Reading a nanobody interface on a KTSC domain

The surface this nanobody covers takes in an N-terminal strand, two helical stretches and the loops beside them, with exposed hydrophobic side chains among charged and polar ones. It belongs to a KTSC domain-containing protein from Gracilibacillus.

Target sequence: MMKTTTFNRQLWELNSFDSISYDKEKKLLCIYFFNGITLEFHSISEEIIFQFILETNKEGFIEERLKTTFPFHEVTCPSSVHLNM

Starting nanobody: EVQLVESGGGTVQPGGSLRLSCEVSGTITDDDLLGWDRQAPGKQRELVATIANFGFTFYADSVKGRFAISRDKDKNTVYLEMNNLKPEDTAVYYCDVIRFSRRTRKRETSWGQGTQVTVSS

The predicted pose of the binder on its target:
Amino acid sequence: MMKTTTFNRQLWELNSFDSISYDKEKKLLCIYFFNGITLEFHSISEEIIFQFILETNKEGFIEERLKTTFPFHEVTCPSSVHLNM
Amino acid sequence: EVQLVESGGGTVQPGGSLRLSCEVSGTITDDDLLGWDRQAPGKQRELVATIANFGFTFYADSVKGRFAISRDKDKNTVYLEMNNLKPEDTAVYYCDVIRFSRRTRKRETSWGQGTQVTVSS
């Protein structure tokens, strides 16, 4: 079951997103960006989610750890664009 | 300002079960993590289980499948259900809260006083 949370923007100094969803059975992490793009990361273990929740630089974690280590693609409304480069 | 009071510890034979409770007083935000650590004699304190506000849970490998963490937000209480207990689970169990302080820009952990769990044959 997908579970969703919103991080406190001021606490974590977030500029590009504040909401995520995670499904531990599917190992699926969705990150909902303010510009309307959603990134869907696959093969995300509970350990990675735990590290992400504790990470003080969450936007850096997305760019430097998640995008570089795990398969992902971009979902947009009204169209989908794959960002796994 | 957060106070944590553990209960439910005791002595049990191997294979037995216990349920720990932690009453949390004070304000807990959506970004805080609640959990349980343990410390056996002569050993370092180790993470056992953590629960986030949105229901995410994380367990140490040594307890996966045997322990279950849960939270009752109405009672501001965190539980640890411990099943199939083994002698190596013997330790003082501490309830904890992990919070990020914007003032200090550091993670701050608060612990309770602990409750003894003893697994002996």

Residues are numbered sequentially along each chain, not by an antibody scheme. The target's strand carries K3 to T6, one helical stretch holds Q10, L11 and W12, and the other runs from E46 to L54. Every structure and binding outcome here is a computer prediction, not a measurement. Each design is made from the best design so far and compared with it, and replacements are always in the binder.

1. What do F100Q and R103E, both in CDR3, do to binding? Result: they are predicted to enhance it, and both carry forward. Like the phenylalanine before it, Q100 lies against the target's L11 and W12, but its amide turns a packing contact with target T56 into a hydrogen bond. Position 103 has no steady contact with either charge. The new bond may help, though neither replacement can be credited alone.

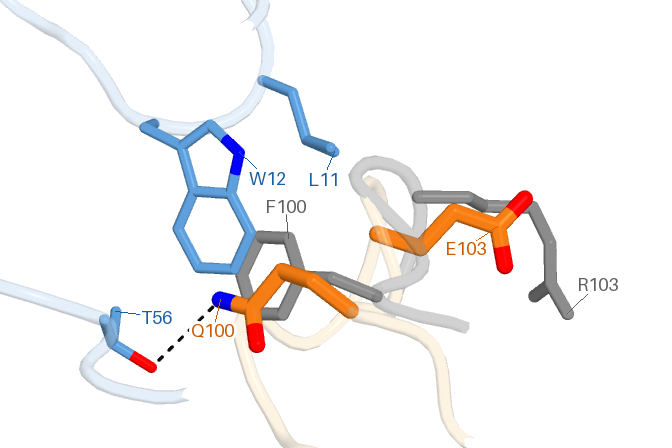
F100Q and R103E with target L11, W12 and T56; in close-ups, old side chains are gray, new ones orange and target residues blue. Each close-up shows one of several predicted models, with close polar atoms joined by dashes; the text follows the consensus of the predictions, so the two can differ.

2. True or false: with D31G in CDR1 and F56Y in CDR2, the binder holds the target about as well as the best design so far? Result: false; predicted binding is far worse. Glycine gives up D31's hydrogen bonds to the target's N8 backbone and W12. The tyrosine hydrogen-bonds to target E46 but leaves I49 and I53, which the phenylalanine covered. The pose shifts, and binder D30 picks up the bonds to N8 and W12, apparently without making up the loss.

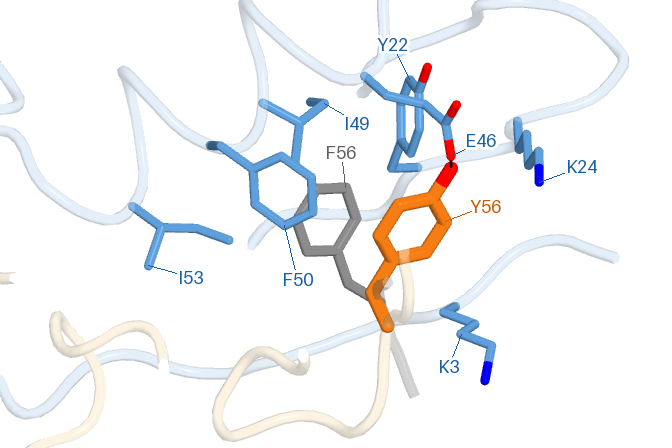
F56Y with target K3, Y22, E46, I49, F50 and I53.

3. Should the CDR2 pair T50M and F56M bind worse than the best design so far? Result: yes, far worse in the prediction. Binder T50 and F56 both rest on the target's F50, and F56 also reaches Y22, E46, I49 and I53. The variant has no reliable pose to inspect, but a longer chain at 50 might crowd the site, and flexible methionine may be a poor substitute for a flat ring.

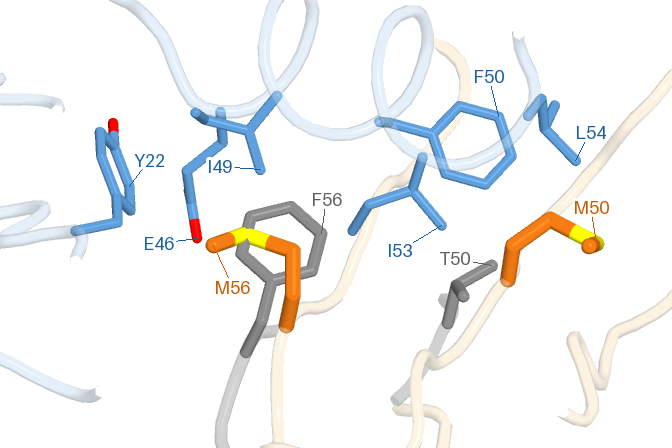
T50M and F56M with target Y22, I49, F50 and I53.

4. Do L33S in CDR1 and F56I improve recognition of the target? Result: no, modelled recognition worsens sharply. Binder L33 covers the target's F50, I53 and L54, whereas serine only grazes L54. Isoleucine at 56 keeps most of the ring's partners but loses target E46. Both side chains shrink, which probably leaves this hydrophobic helix face poorly covered, despite new contacts from binder N53 to target T5 and I53.

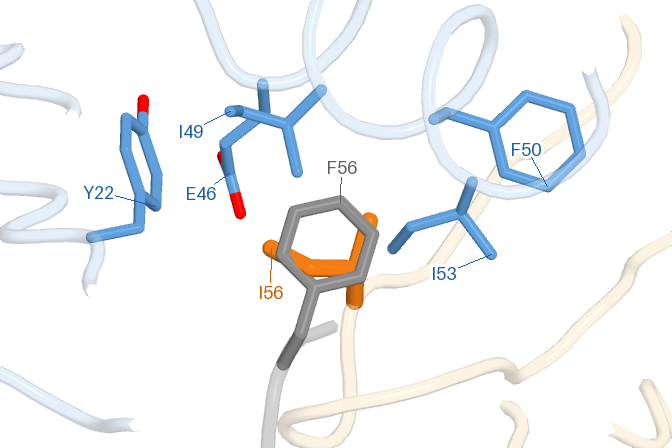
F56I with target Y22, E46, I49, F50 and I53.

5. What does R107I in CDR3 do to binding? Result: it is predicted to strengthen it, and I107 carries forward. The arginine packs only against the target's L54, while isoleucine reaches W12 and T56 as well. A branched hydrocarbon plausibly suits this largely nonpolar spot better than a long, charged chain. The gain comes even though binder Q100 loses its hydrogen bond to target T56.

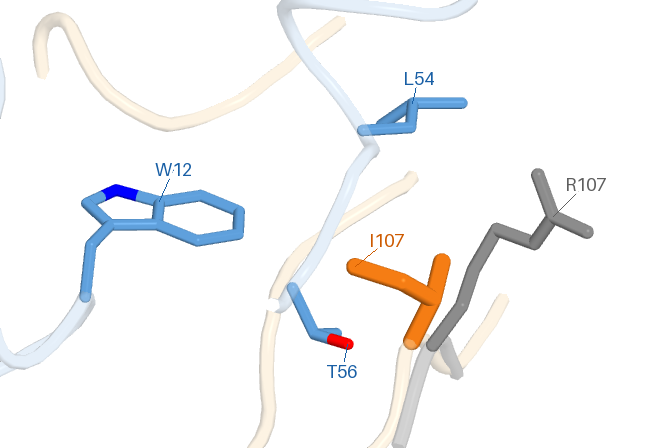
R107I with target W12, L54 and T56.

6. Is it true that R105K in CDR3 leaves binding about equal? Result: true, as computed, so R105 stays. Arginine forms a salt bridge with the target's E13 and hydrogen-bonds to the backbone of Q10 and L11. Lysine keeps only the L11 bond. Losing the others costs nothing evident, which suggests these polar contacts add little here.

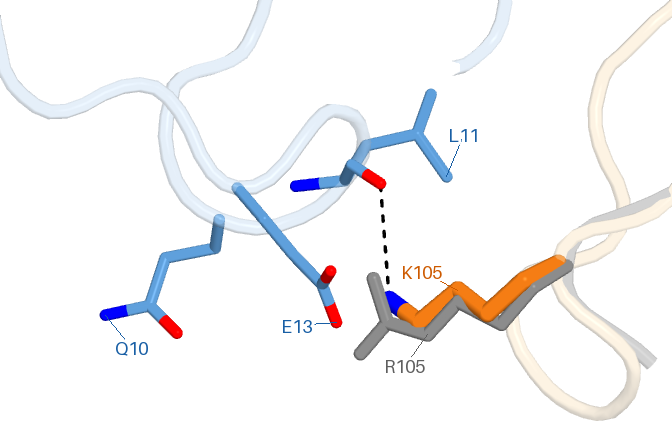
R105K with target Q10, L11 and E13.

7. Should we expect G55I in CDR2 to weaken binding? Result: yes, the expected loss is large. The glycine's backbone hydrogen-bonds to the target's K3. Isoleucine packs against K3 instead, and neighbouring binder F54 comes away from target K3, T4 and T5. Glycine permits backbone angles that branched residues resist, so the loop probably needs it to sit properly against the strand. New contacts with target T5 and I53 do not compensate.

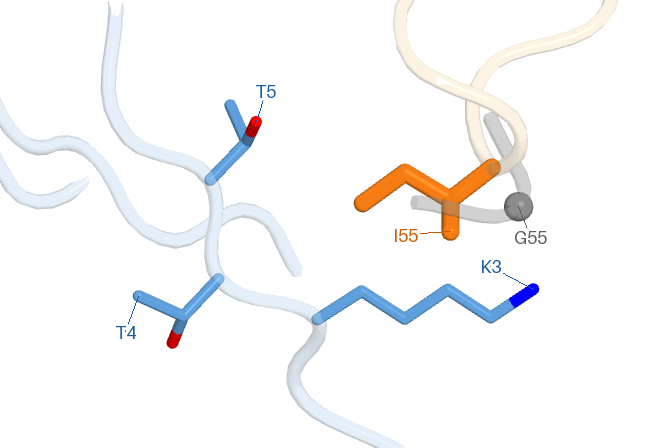
G55I with target K3, T4 and T5.

8. Does combining D31N with G55Y improve recognition? Result: no, it is predicted to be much poorer. No pose is trustworthy enough to show new contacts. Asparagine keeps the size of D31 but removes its charge, which may weaken the hydrogen bonds to the target's N8 and W12. Tyrosine again displaces the glycine beside target K3, and given design 7, that alone might explain the drop.

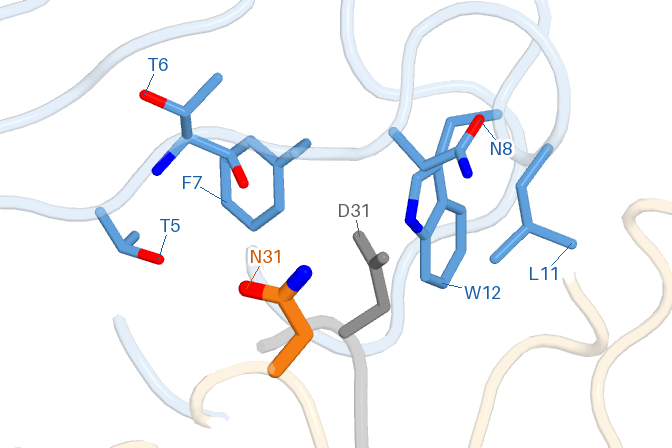
D31N, overlaid on the earlier design's pose, with target F7, N8, L11 and W12.

9. How do L33I and F54H, the latter in CDR2, affect binding? Result: they impair it severely in the prediction. The binder cannot be placed with confidence, so the cause is uncertain. Isoleucine branches closer to the backbone than leucine and may fit the target's F50, I53 and L54 less well. Histidine is smaller and more polar than the phenylalanine that spans target K3, T4, T5 and I53.

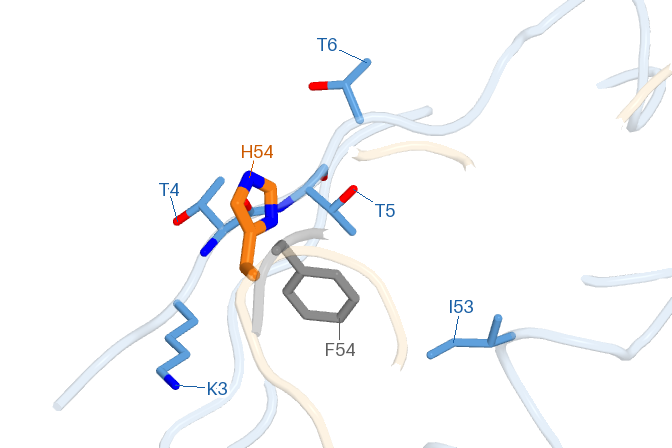
F54H, overlaid on the earlier design's pose, with target K3, T4, T5 and I53.

10. True or false: the T50S variant and the best design so far bind about equally? Result: true, the two predictions are close, and threonine is kept. Serine still touches the target's F50. The threonine's extra methyl group therefore seems dispensable, although this says nothing about room for a larger side chain.

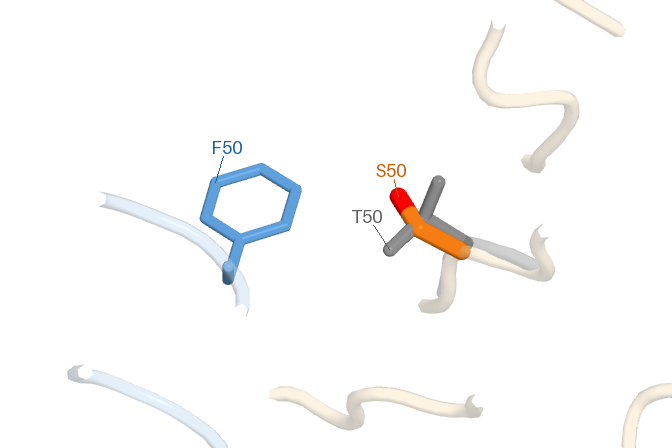
T50S with target F50.

11. Should F56L with F58Y, both in CDR2, bind worse? Result: yes, modelled binding is much weaker. Leucine holds on to the target's Y22, I49 and F50 but misses E46 and I53, and binder framework residue L47 loses target F50. Tyrosine at 58 keeps the same partners as phenylalanine: target E46, E47 and F50. The missing ring at 56 is the likelier cause, though a cost from the added hydroxyl is possible.

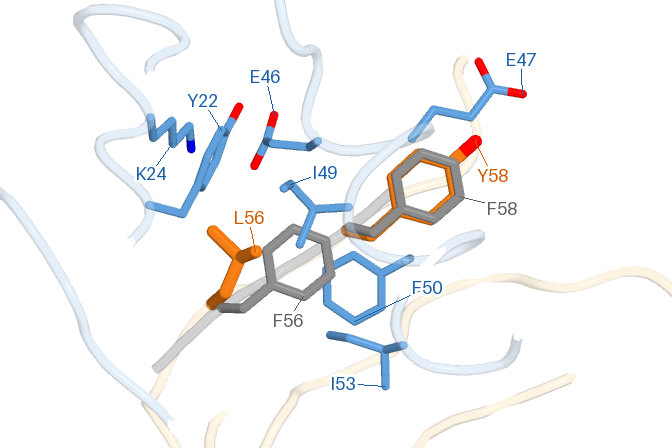
F56L and F58Y with target Y22, E46, E47, I49, F50 and I53.

12. Do the CDR1 replacements D30E and L33Q improve recognition? Result: no, computed recognition falls steeply. Binder D30 only brushes the target's T5 and T6, so it has little contact to lose. Glutamine at 33 would put a polar amide against hydrophobic target F50, I53 and L54. That mismatch is a reasonable suspect, but there is no dependable pose to confirm it.

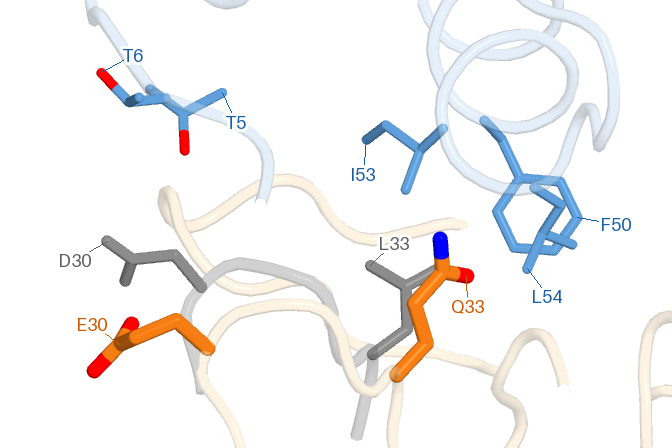
D30E and L33Q, overlaid on the earlier design's pose, with target T5, T6, F50, I53 and L54.

13. What do Q100F and I107P do to binding? Result: they are predicted to enhance it, and both carry forward. The restored phenylalanine adds the target's T56 to the L11 and W12 contacts that glutamine makes. Proline keeps target L54 but gives up isoleucine's contacts with W12 and T56. The aromatic ring may now cover that patch while proline stiffens CDR3, but their contributions cannot be separated.

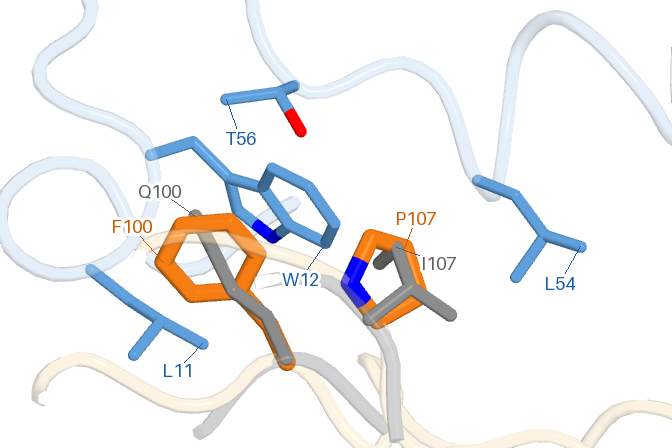
Q100F and I107P with target L11, W12, L54 and T56.

14. Is it true that F100I with R105G binds about as well as the best design so far? Result: false; it is expected to bind far worse. Isoleucine keeps the target's L11 and W12 but not T56. Glycine drops R105's salt bridge to target E13 and its backbone hydrogen bond to T56, and binder P107 leaves target L54. A smaller side chain and a floppier backbone may together loosen CDR3.

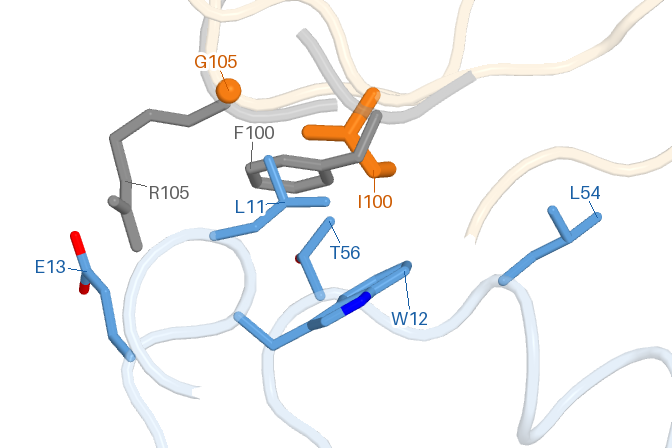
F100I and R105G with target L11, W12, E13, L54 and T56.

15. With F100 and P107 in place, should R105K bind worse? Result: no, predicted binding is about the same, and R105 stays. This time lysine reproduces both of arginine's interactions, the salt bridge to the target's E13 and the backbone hydrogen bond to T56. Either long, positive side chain appears to serve.

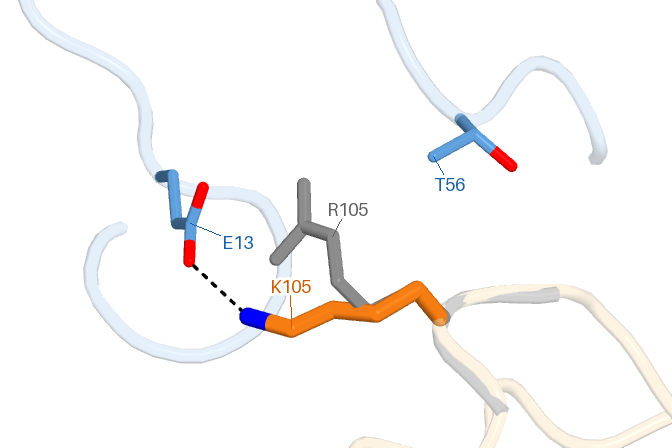
R105K with target E13 and T56.

16. Do D31S and F100M improve recognition? Result: no, it is modelled as far worse. Binder D31 touches the target's F7, N8 and L11 and hydrogen-bonds to N8 and W12, whereas serine makes only glancing contact with L11 and W12. Methionine retains all three of F100's partners, target L11, W12 and T56. That points toward the lost aspartate, without clearing the methionine.

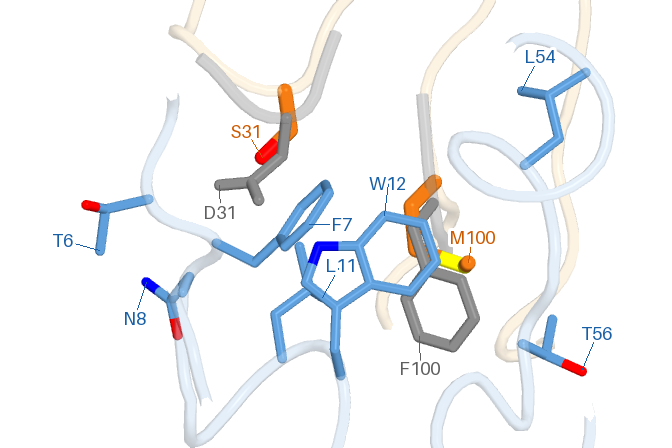
D31S and F100M with target F7, N8, L11, W12 and T56.

17. What do L33M and R105Y do to binding? Result: they are predicted to impair it. Methionine covers the same target F50, I53 and L54 as leucine, though perhaps less snugly. Tyrosine keeps the backbone hydrogen bond to target T56 but cannot form a salt bridge with E13. Since design 6 loses that bridge without evident cost, the contacts do not settle which replacement matters.

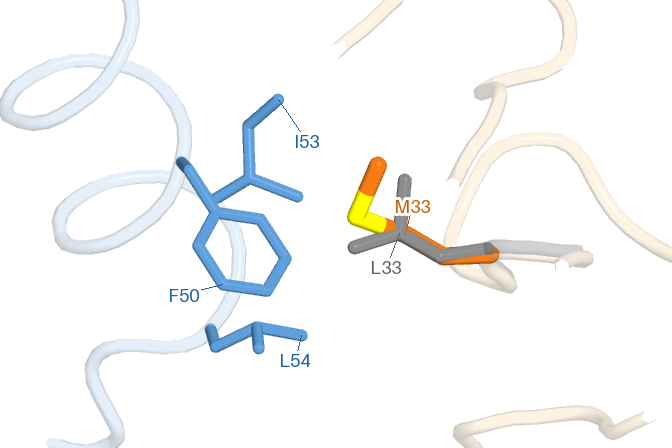
L33M with target F50, I53 and L54.

The best overall is design 13, which is predicted to bind far better than the starting nanobody, with a confidently modelled interface. It differs from the start only by R103E and R107P, since position 100 has returned to phenylalanine.

Final sequence: EVQLVESGGGTVQPGGSLRLSCEVSGTITDDDLLGWDRQAPGKQRELVATIANFGFTFYADSVKGRFAISRDKDKNTVYLEMNNLKPEDTAVYYCDVIRFSRETRKPETSWGQGTQVTVSS

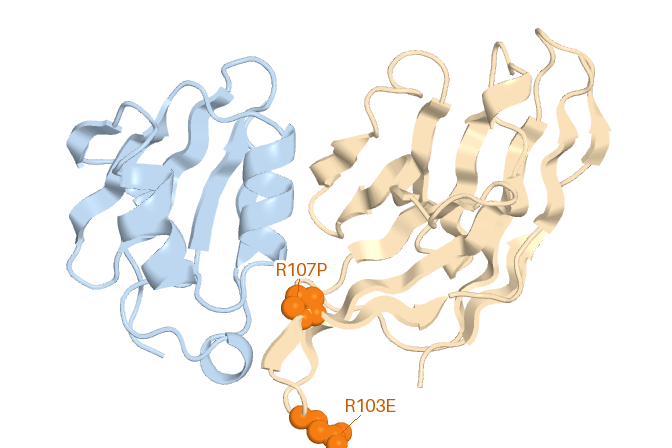
The whole final complex, with the target pale blue, the binder pale orange and side chains that differ from the start as orange spheres.

So what does this target want? The predictions favor hydrophobic cover for the helix face around its F50, I53 and L54, supplied by binder L33, F56 and F58, with small threonine or serine at binder position 50. Along the target's strand they favor binder F54 and G55, and against target N8 and W12, the hydrogen-bonding aspartate at binder position 31.

In CDR3, the predictions favor phenylalanine at 100 over the target's L11 and W12, paired with proline at 107 against its L54. Isoleucine at 107 also improves on arginine, and arginine or lysine suits 105, near target E13. Binder E103 is retained but makes no steady contact.

The changes to avoid are bulk at binder position 55, polar residues at 33, and replacing D31 or F56. Only G55I demonstrates such a loss on its own, so the other warnings rest on paired replacements.